The target was a DUF1330 domain-containing protein from Gordonia sp., possibly represented here by a single domain. Its binding site was mostly helical, with some strand and loop residues, and combined exposed leucines with many acidic and polar side chains.

Target sequence: MELCCLIWATQGNAEGATEYEDEVLALLPDYGGEVVARAIGPGLDDMPHETQFLRLPDQQSLDAYLGDPRRLELNDQREELIERTIVYPVRVTGHR

Starting design, an 85-residue minibinder: SLRERALEILREAVRDAREDPEGAQEIAVDALGRLARLYEEEGISSRFANSVAYYYEFLSSIEDEEIGNRAAAEILEWLLRRLEQ

Predicted structure:
Amino acid sequence: MELCCLIWATQGNAEGATEYEDEVLALLPDYGGEVVARAIGPGLDDMPHETQFLRLPDQQSLDAYLGDPRRLELNDQREELIERTIVYPVRVTGHR
Amino acid sequence: SLRERALEILREAVRDAREDPEGAQEIAVDALGRLARLYEEEGISSRFANSVAYYYEFLSSIEDEEIGNRAAAEILEWLLRRLEQ
Repeated sequence: MELCCLIWATQGNAEGATEYEDEVLALLPDYGGEVVARAIGPGLDDMPHETQFLRLPDQQSLDAYLGDPRRLELNDQREELIERTIVYPVRVTGHR
Repeated sequence: SLRERALEILREAVRDAREDPEGAQEIAVDALGRLARLYEEEGISSRFANSVAYYYEFLSSIEDEEIGNRAAAEILEWLLRRLEQ
């Protein structure tokens, strides 16, 4: 299954938001997941700071990733660093 | 006040989830859905409202009951602490 994640950092926290995302994305391999592509931009004009394409084997792997205690322990950091997140299912195409 | 209504919703949800841990995900999704609707109706755009919307979708996406219930209990407690500050 493939997901698109759009991430907006809180004002002045683009670097911190990227570091937070580094930490949660580093957990993906434990569940057979991968980052297919990750674009980090300046976040200007209401555009997201990050656009991520993720791949996981199945719903069970996604559930386990979302419920990982190491991810949930980061809730306070997320609240400080992330203004908004949109996640939706996609089909990634094109060159790998 | 709007904050007092939100506190009532979250306190009730936390209490209910503590009393019925196996229903915690369903309790949380219902409570966060109600809270998100309240903020939308009042035209509230805040970081807390964004967090409510995020965790509503987060918990709604988990299909495993044990994982969903454990995450829900933890997230409800966390949201209540944030709002009480």

The binder met the site through its third and fourth helices and the loop between them. Each variant made one substitution in the working design, the best binder up to that point, and was compared with it. All structures and outcomes came from computation, not from an assay.

## Phe58 to Tyr

Changing Phe58 to Tyr in the third helix gave a large predicted gain in affinity. Phenylalanine had rested against the target's Leu66 and Leu72. Tyrosine gave up Leu72 but stayed on Leu66 and hydrogen-bonded to its backbone, which may have anchored the ring. This variant became the working design.

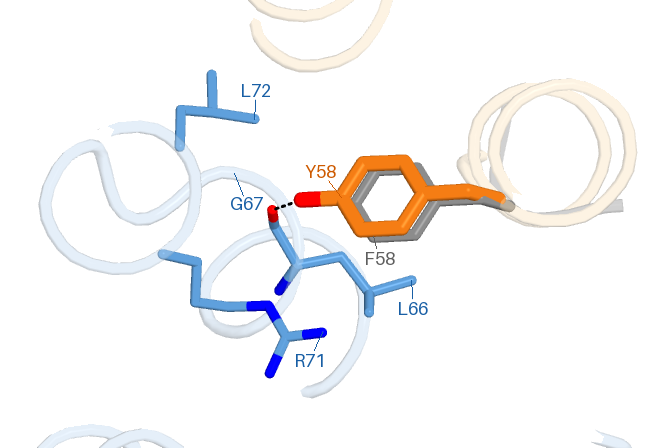
Phe58 to Tyr, with the old side chain in gray, the new one in orange, and target Leu66, Gly67, Arg71 and Leu72 in blue. These views use one predicted model apiece and draw its polar contacts as dashes; the discussion ignores those that don't recur across predictions.

## Tyr54 to Gly

Tyr54 to Gly, in the same helix, was predicted to be highly detrimental to binding. The tyrosine had hydrogen-bonded to the target's Arg71 and lain against Arg78 and Thr85. Glycine could do neither and tends to destabilize helices; the variant could not be docked with confidence.

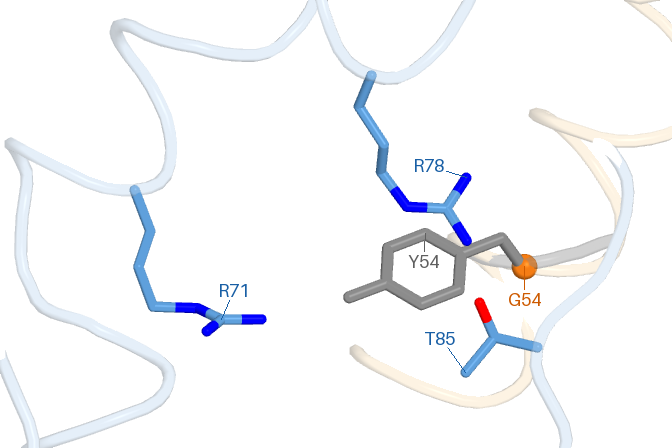
Tyr54 to Gly, overlaid on the earlier pose, near target Arg71, Arg78 and Thr85.

## Arg82 to Asn

With Arg82 changed to Asn in the fourth helix, the modelled interaction was much weaker. Arginine had formed a salt bridge with the target's Glu79. The short, neutral asparagine probably lacked the reach and charge to replace it, and no reliable binding position emerged.

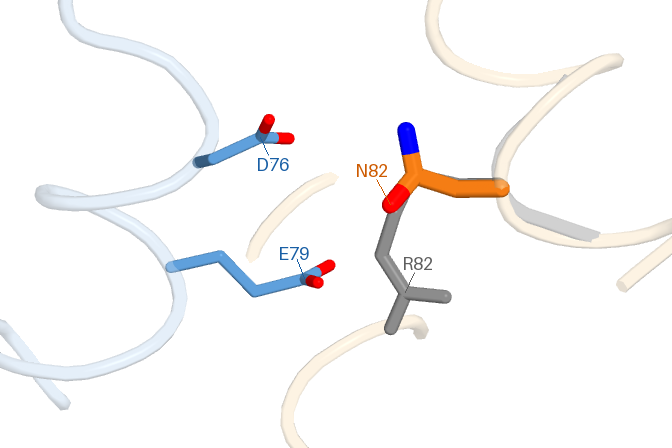
Arg82 to Asn, overlaid on the earlier pose, near target Asp76 and Glu79.

## Phe48 to Tyr

Phe48 to Tyr, in the third helix, brought a large loss in predicted affinity. Phenylalanine had only grazed the target's Glu79, and tyrosine made no consistent contact. The binder shifted, and its Ser51 lost a hydrogen bond to Glu79, suggesting that the added hydroxyl acted indirectly, on how the binder sat.

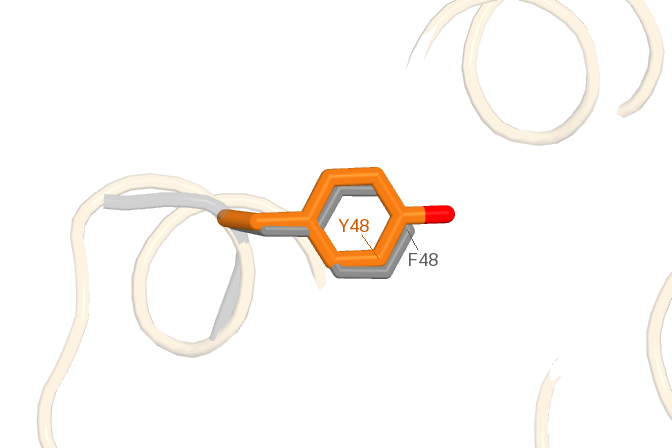
Phe48 to Tyr, with the old binder overlaid on the new pose and no target residue near enough to draw.

## Arg47 to Glu

Arg47 to Glu, also in the third helix, was expected to harm binding severely. Arginine had lain against the target's Glu79, and the variant's placement was uncertain. Reversing the charge beside the target's Glu79 and Glu80 plausibly caused repulsion.

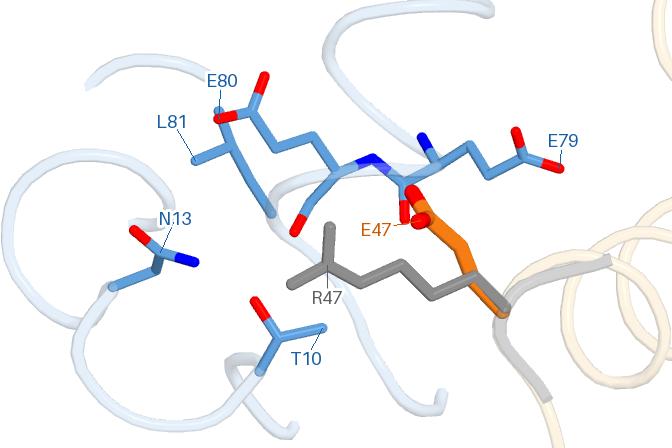
Arg47 to Glu, overlaid on the earlier pose, near target Thr10, Asn13, Glu79, Glu80 and Leu81.

## Tyr58 to Met

Carrying Tyr58 to Met, the binder formed a stronger predicted interaction. Methionine kept the contact with the target's Leu66 without the backbone hydrogen bond, so that bond was evidently dispensable. A flexible hydrophobic chain may have fitted better than either ring, though the contacts alone did not explain the order. Met58 was carried forward.

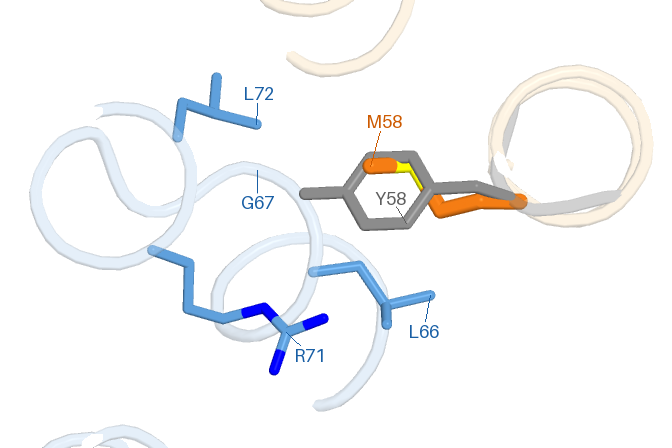
Tyr58 to Met near target Leu66, Gly67, Arg71 and Leu72.

## Arg47 to Ala

Changing Arg47 to Ala caused a large drop in computed affinity. The side chain that had reached the target's Glu79 was gone, and the complex could not be modelled reliably. Since alanine is uncharged, repulsion could not be the whole story here; arginine itself seemed to contribute.

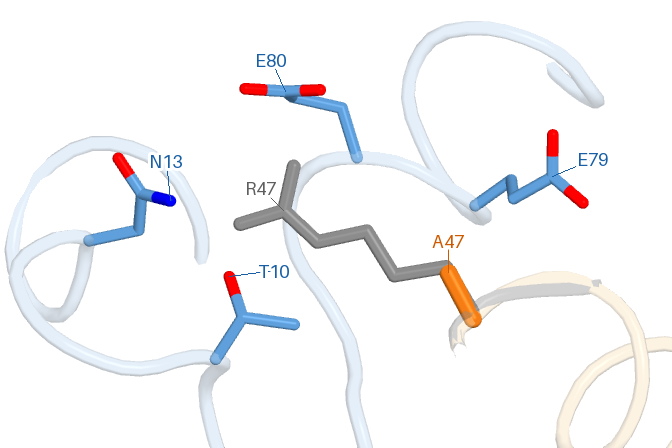
Arg47 to Ala, overlaid on the earlier pose, near target Thr10, Asn13, Glu79 and Glu80.

## Trp78 to Tyr

Trp78 to Tyr, in the binder's fourth helix, was predicted to be detrimental. Tryptophan had touched the target's Asn75 and Glu79 and hydrogen-bonded to Asp76. Tyrosine lost Glu79 but kept the other contacts and added a hydrogen bond to the Asn75 backbone. The extra bond apparently did not make up for a poorer fit.

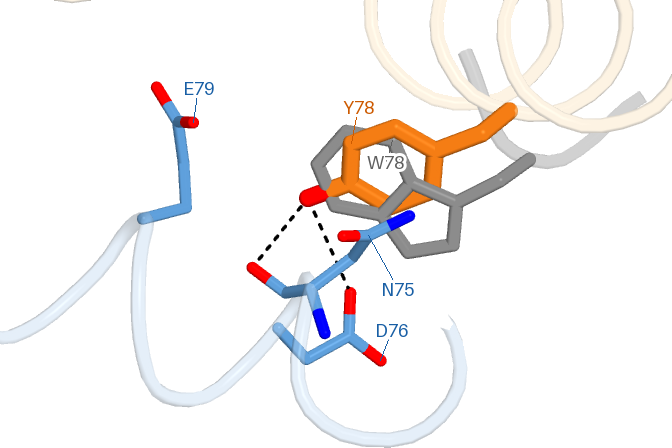
Trp78 to Tyr near target Asn75, Asp76 and Glu79.

## Ser51 to Asn

With Ser51 changed to Asn in the third helix, the modelled interaction roughly matched that of the working design. The residue's hydrogen bond moved from the target's Glu79 to Arg78, while binder Arg47 gained contacts with Thr10, Glu83 and the Glu79 backbone. These looked like equivalent polar arrangements, and serine was retained.

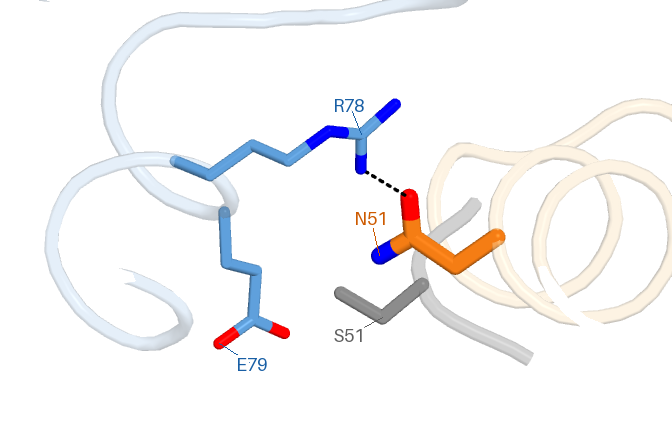
Ser51 to Asn near target Arg78 and Glu79.

## Ile62 to Met

Ile62 to Met, in the connecting loop, left predicted affinity essentially unchanged. Both side chains rested against the target's Asp63 and Leu66, so one medium-sized hydrophobic residue seemed able to stand in for the other. Isoleucine stayed.

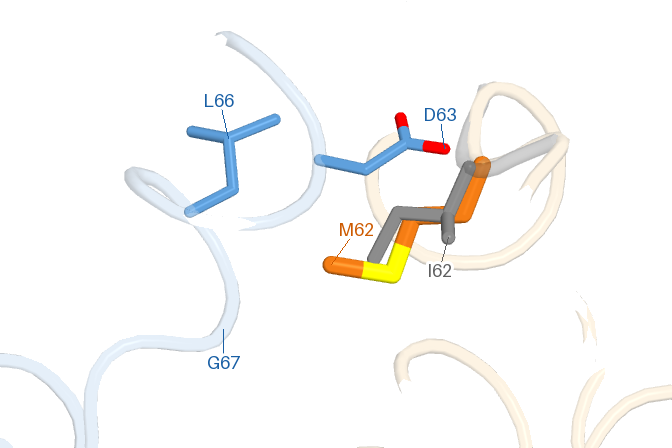
Ile62 to Met near target Asp63, Leu66 and Gly67.

## Arg82 to Val

Arg82 to Val was expected to be very damaging to binding. Valine could not reproduce the salt bridge to the target's Glu79, and no dependable complex was found. Together with the asparagine variant, this pointed to a need for length and positive charge.

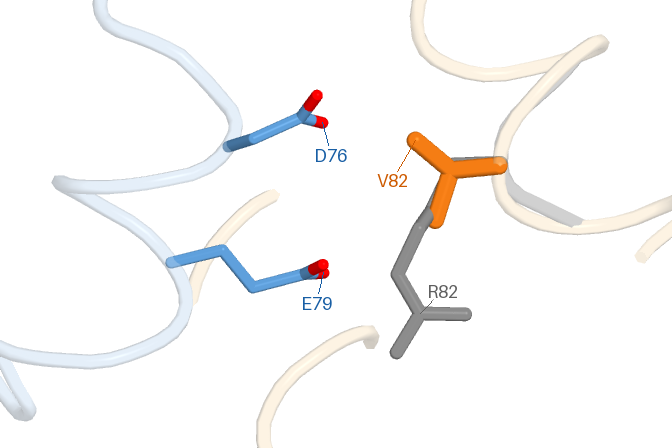
Arg82 to Val, overlaid on the earlier pose, near target Asp76 and Glu79.

## Ser51 to Lys

Carrying Ser51 to Lys, the binder had a far weaker predicted interaction. Lysine replaced serine's hydrogen bond to the target's Glu79 with a salt bridge. Binder Arg47 also paired with target Glu83, and binder Arg70 bonded to the target's Gly67 backbone. These gains did not explain the result; possibly a third positive charge near Glu79, alongside the binder's Arg47 and Arg82, was too many.

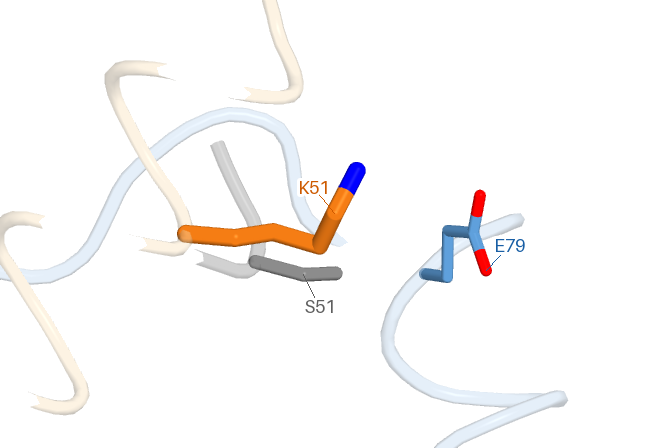
Ser51 to Lys near target Glu79.

## Tyr55 to Pro

Tyr55 to Pro, in the third helix, lowered predicted affinity. The hydrogen bond to the target's Asn75 disappeared, and proline made no lasting contact, although binder Arg47 gained salt bridges to the target's Glu79 and Glu83. Proline may also have distorted the helix.

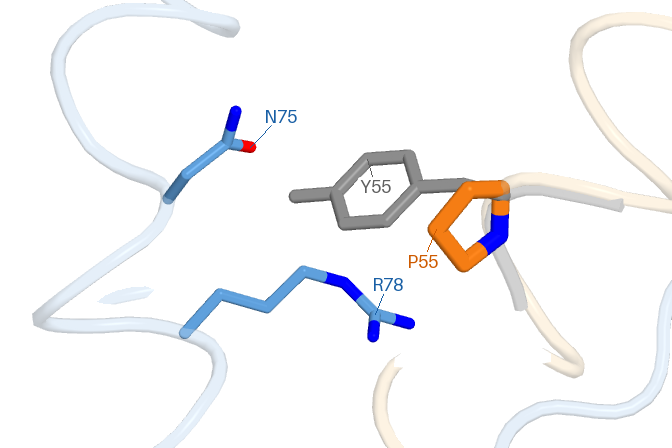
Tyr55 to Pro near target Asn75 and Arg78.

## Phe48 to Pro

Phe48 to Pro was predicted to be about neutral for binding and was not adopted. The faint contact with the target's Glu79 vanished, as did binder Arg82's salt bridge. Perhaps in compensation, binder Arg47 reached target Thr10 and Glu83, and binder Asn50 reached target Arg84. The ring seemed unnecessary, so the earlier tyrosine had probably introduced a problem of its own.

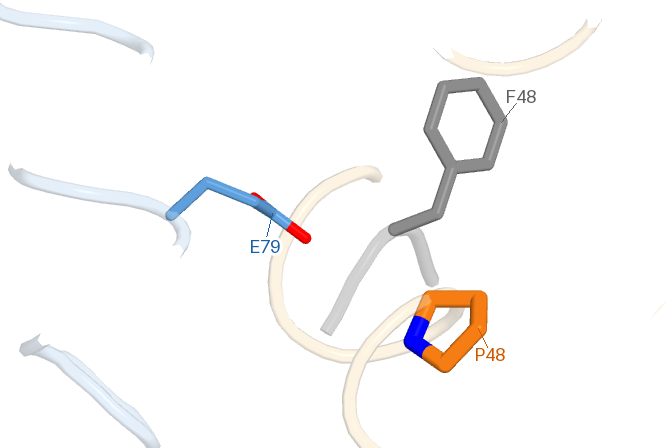
Phe48 to Pro near target Glu79.

## Trp78 to Lys

With Trp78 changed to Lys, the binder formed a stronger modelled interaction. Lysine gave up the target's Asp76 and Glu79 and lay along Leu72 and Asn75. Elsewhere, the binder's Arg47 gained target Thr10 and its Phe48 settled against Glu79, while its Tyr55 lost the bond to Asn75. A flexible, positive chain may have suited this acidic surface better than either aromatic, although it showed no salt bridge. Lys78 joined the working design.

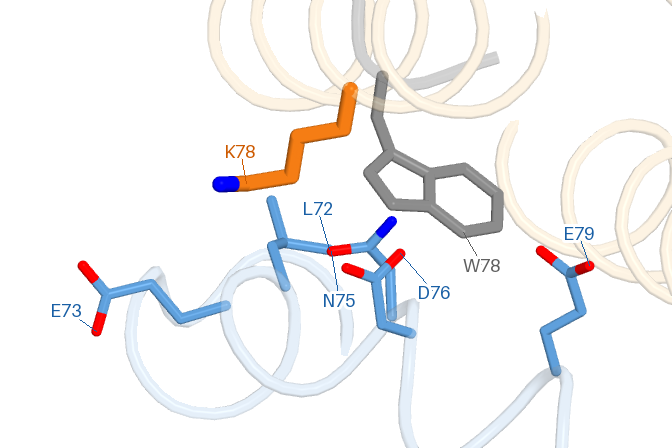
Trp78 to Lys near target Leu72, Glu73, Asn75, Asp76 and Glu79.

## Ile75 to Trp

Ile75 to Trp, in the binder's fourth helix, produced a loss in computed affinity. Isoleucine had sat against the target's Leu72, whereas tryptophan only brushed Leu66, Leu72 and Asn75. The binder's Arg47 and Phe48 also left target Glu79, with Arg47 pairing with Glu83. The bulky ring probably disturbed the fit beyond its own position.

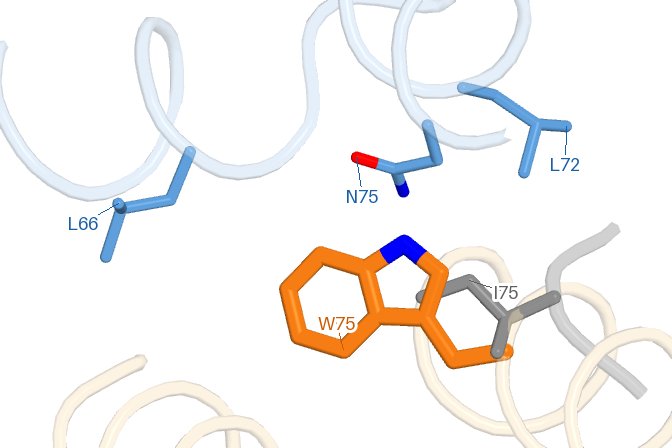
Ile75 to Trp near target Leu66, Leu72 and Asn75.

## Ile62 to Tyr

Ile62 to Tyr was predicted to be strongly detrimental. Isoleucine had nestled against the target's Asp63 and Leu66, but the variant had no well-defined placement. Given that methionine was tolerated, the rigid, polar-tipped ring was probably a poor match for the space.

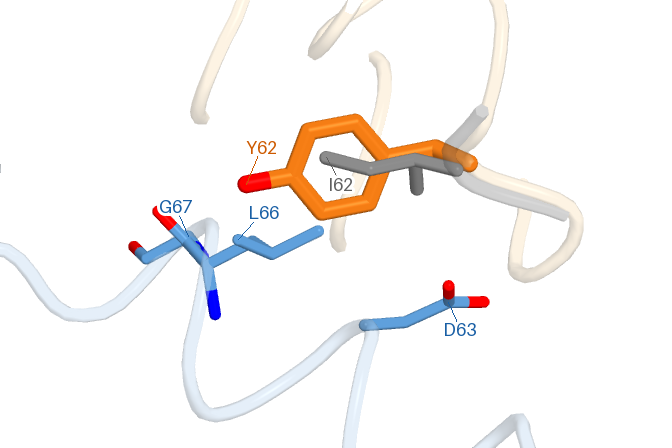
Ile62 to Tyr, overlaid on the earlier pose, near target Asp63, Leu66 and Gly67.

## Ile67 to Lys

Carrying Ile67 to Lys in the fourth helix, the binder was expected to interact much more weakly. Isoleucine had covered the target's Asp63 and Ala64, and with lysine the docking became unreliable. Close nonpolar contact apparently mattered more than offering a charge to Asp63.

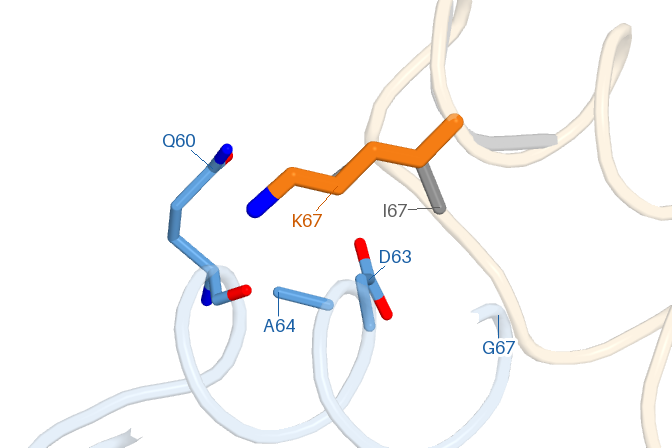
Ile67 to Lys, overlaid on the earlier pose, near target Gln60, Asp63, Ala64 and Gly67.

## Arg47 to Tyr

Arg47 to Tyr reduced predicted affinity. Tyrosine kept arginine's contacts with the target's Thr10, Glu79 and Glu80 but lost the salt bridge that it made to Glu80 in the working design. Binder Lys78 gained a salt bridge to target Asp76, while the binder's Phe48 and Tyr54 lost target Glu79 and Thr85, respectively. With alanine and glutamate faring much worse in their comparisons, bulk seemed to supply part of arginine's contribution and charge the rest.

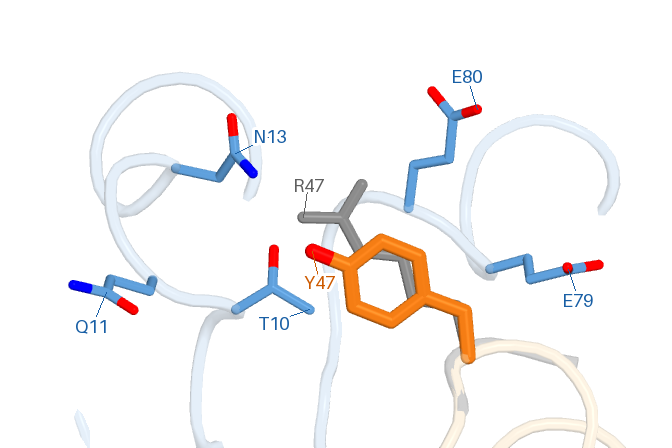
Arg47 to Tyr near target Thr10, Gln11, Asn13, Glu79 and Glu80.

## Final design

The best design overall differed from the start by Phe58 to Met and Trp78 to Lys. It was predicted to bind far better, with a confidently modelled interface.

Final sequence: SLRERALEILREAVRDAREDPEGAQEIAVDALGRLARLYEEEGISSRFANSVAYYYEMLSSIEDEEIGNRAAAEILEKLLRRLEQ

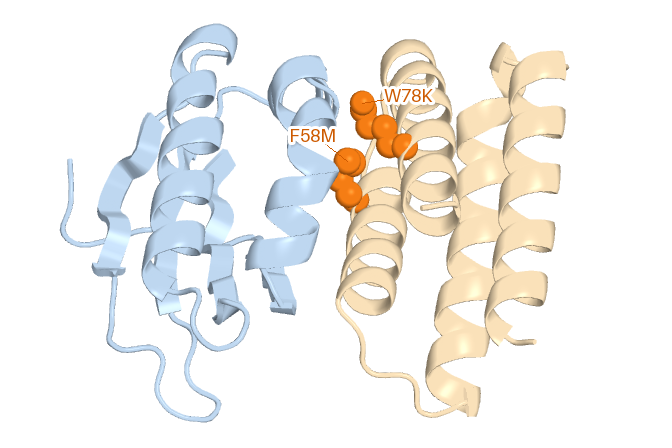
The final complex, with the target in pale blue, the binder in pale orange and the changed side chains as orange spheres.

## What the target wanted

At the target's acidic Glu79 and Glu80, the predictions favored long, positive side chains, supplied by binder Arg47 and Arg82. They also favored binder Tyr54, spanning the target's Arg71, Arg78 and Thr85. Around the target's Asp63, Ala64, Leu66 and Leu72, they preferred nonaromatic hydrophobic residues: Met at binder position 58, Ile or Met at 62, and Ile at 67 and 75. Lysine outperformed aromatics at binder position 78, while 51 accepted the small polar Ser or Asn.

The predictions argued against shortening binder residues 47, 54 or 82, and against large rings at 62 or 75, lysine at 51 or 67, tyrosine at 48 and proline at 55. Extra hydrogen bonds or salt bridges did not by themselves mean better predicted binding.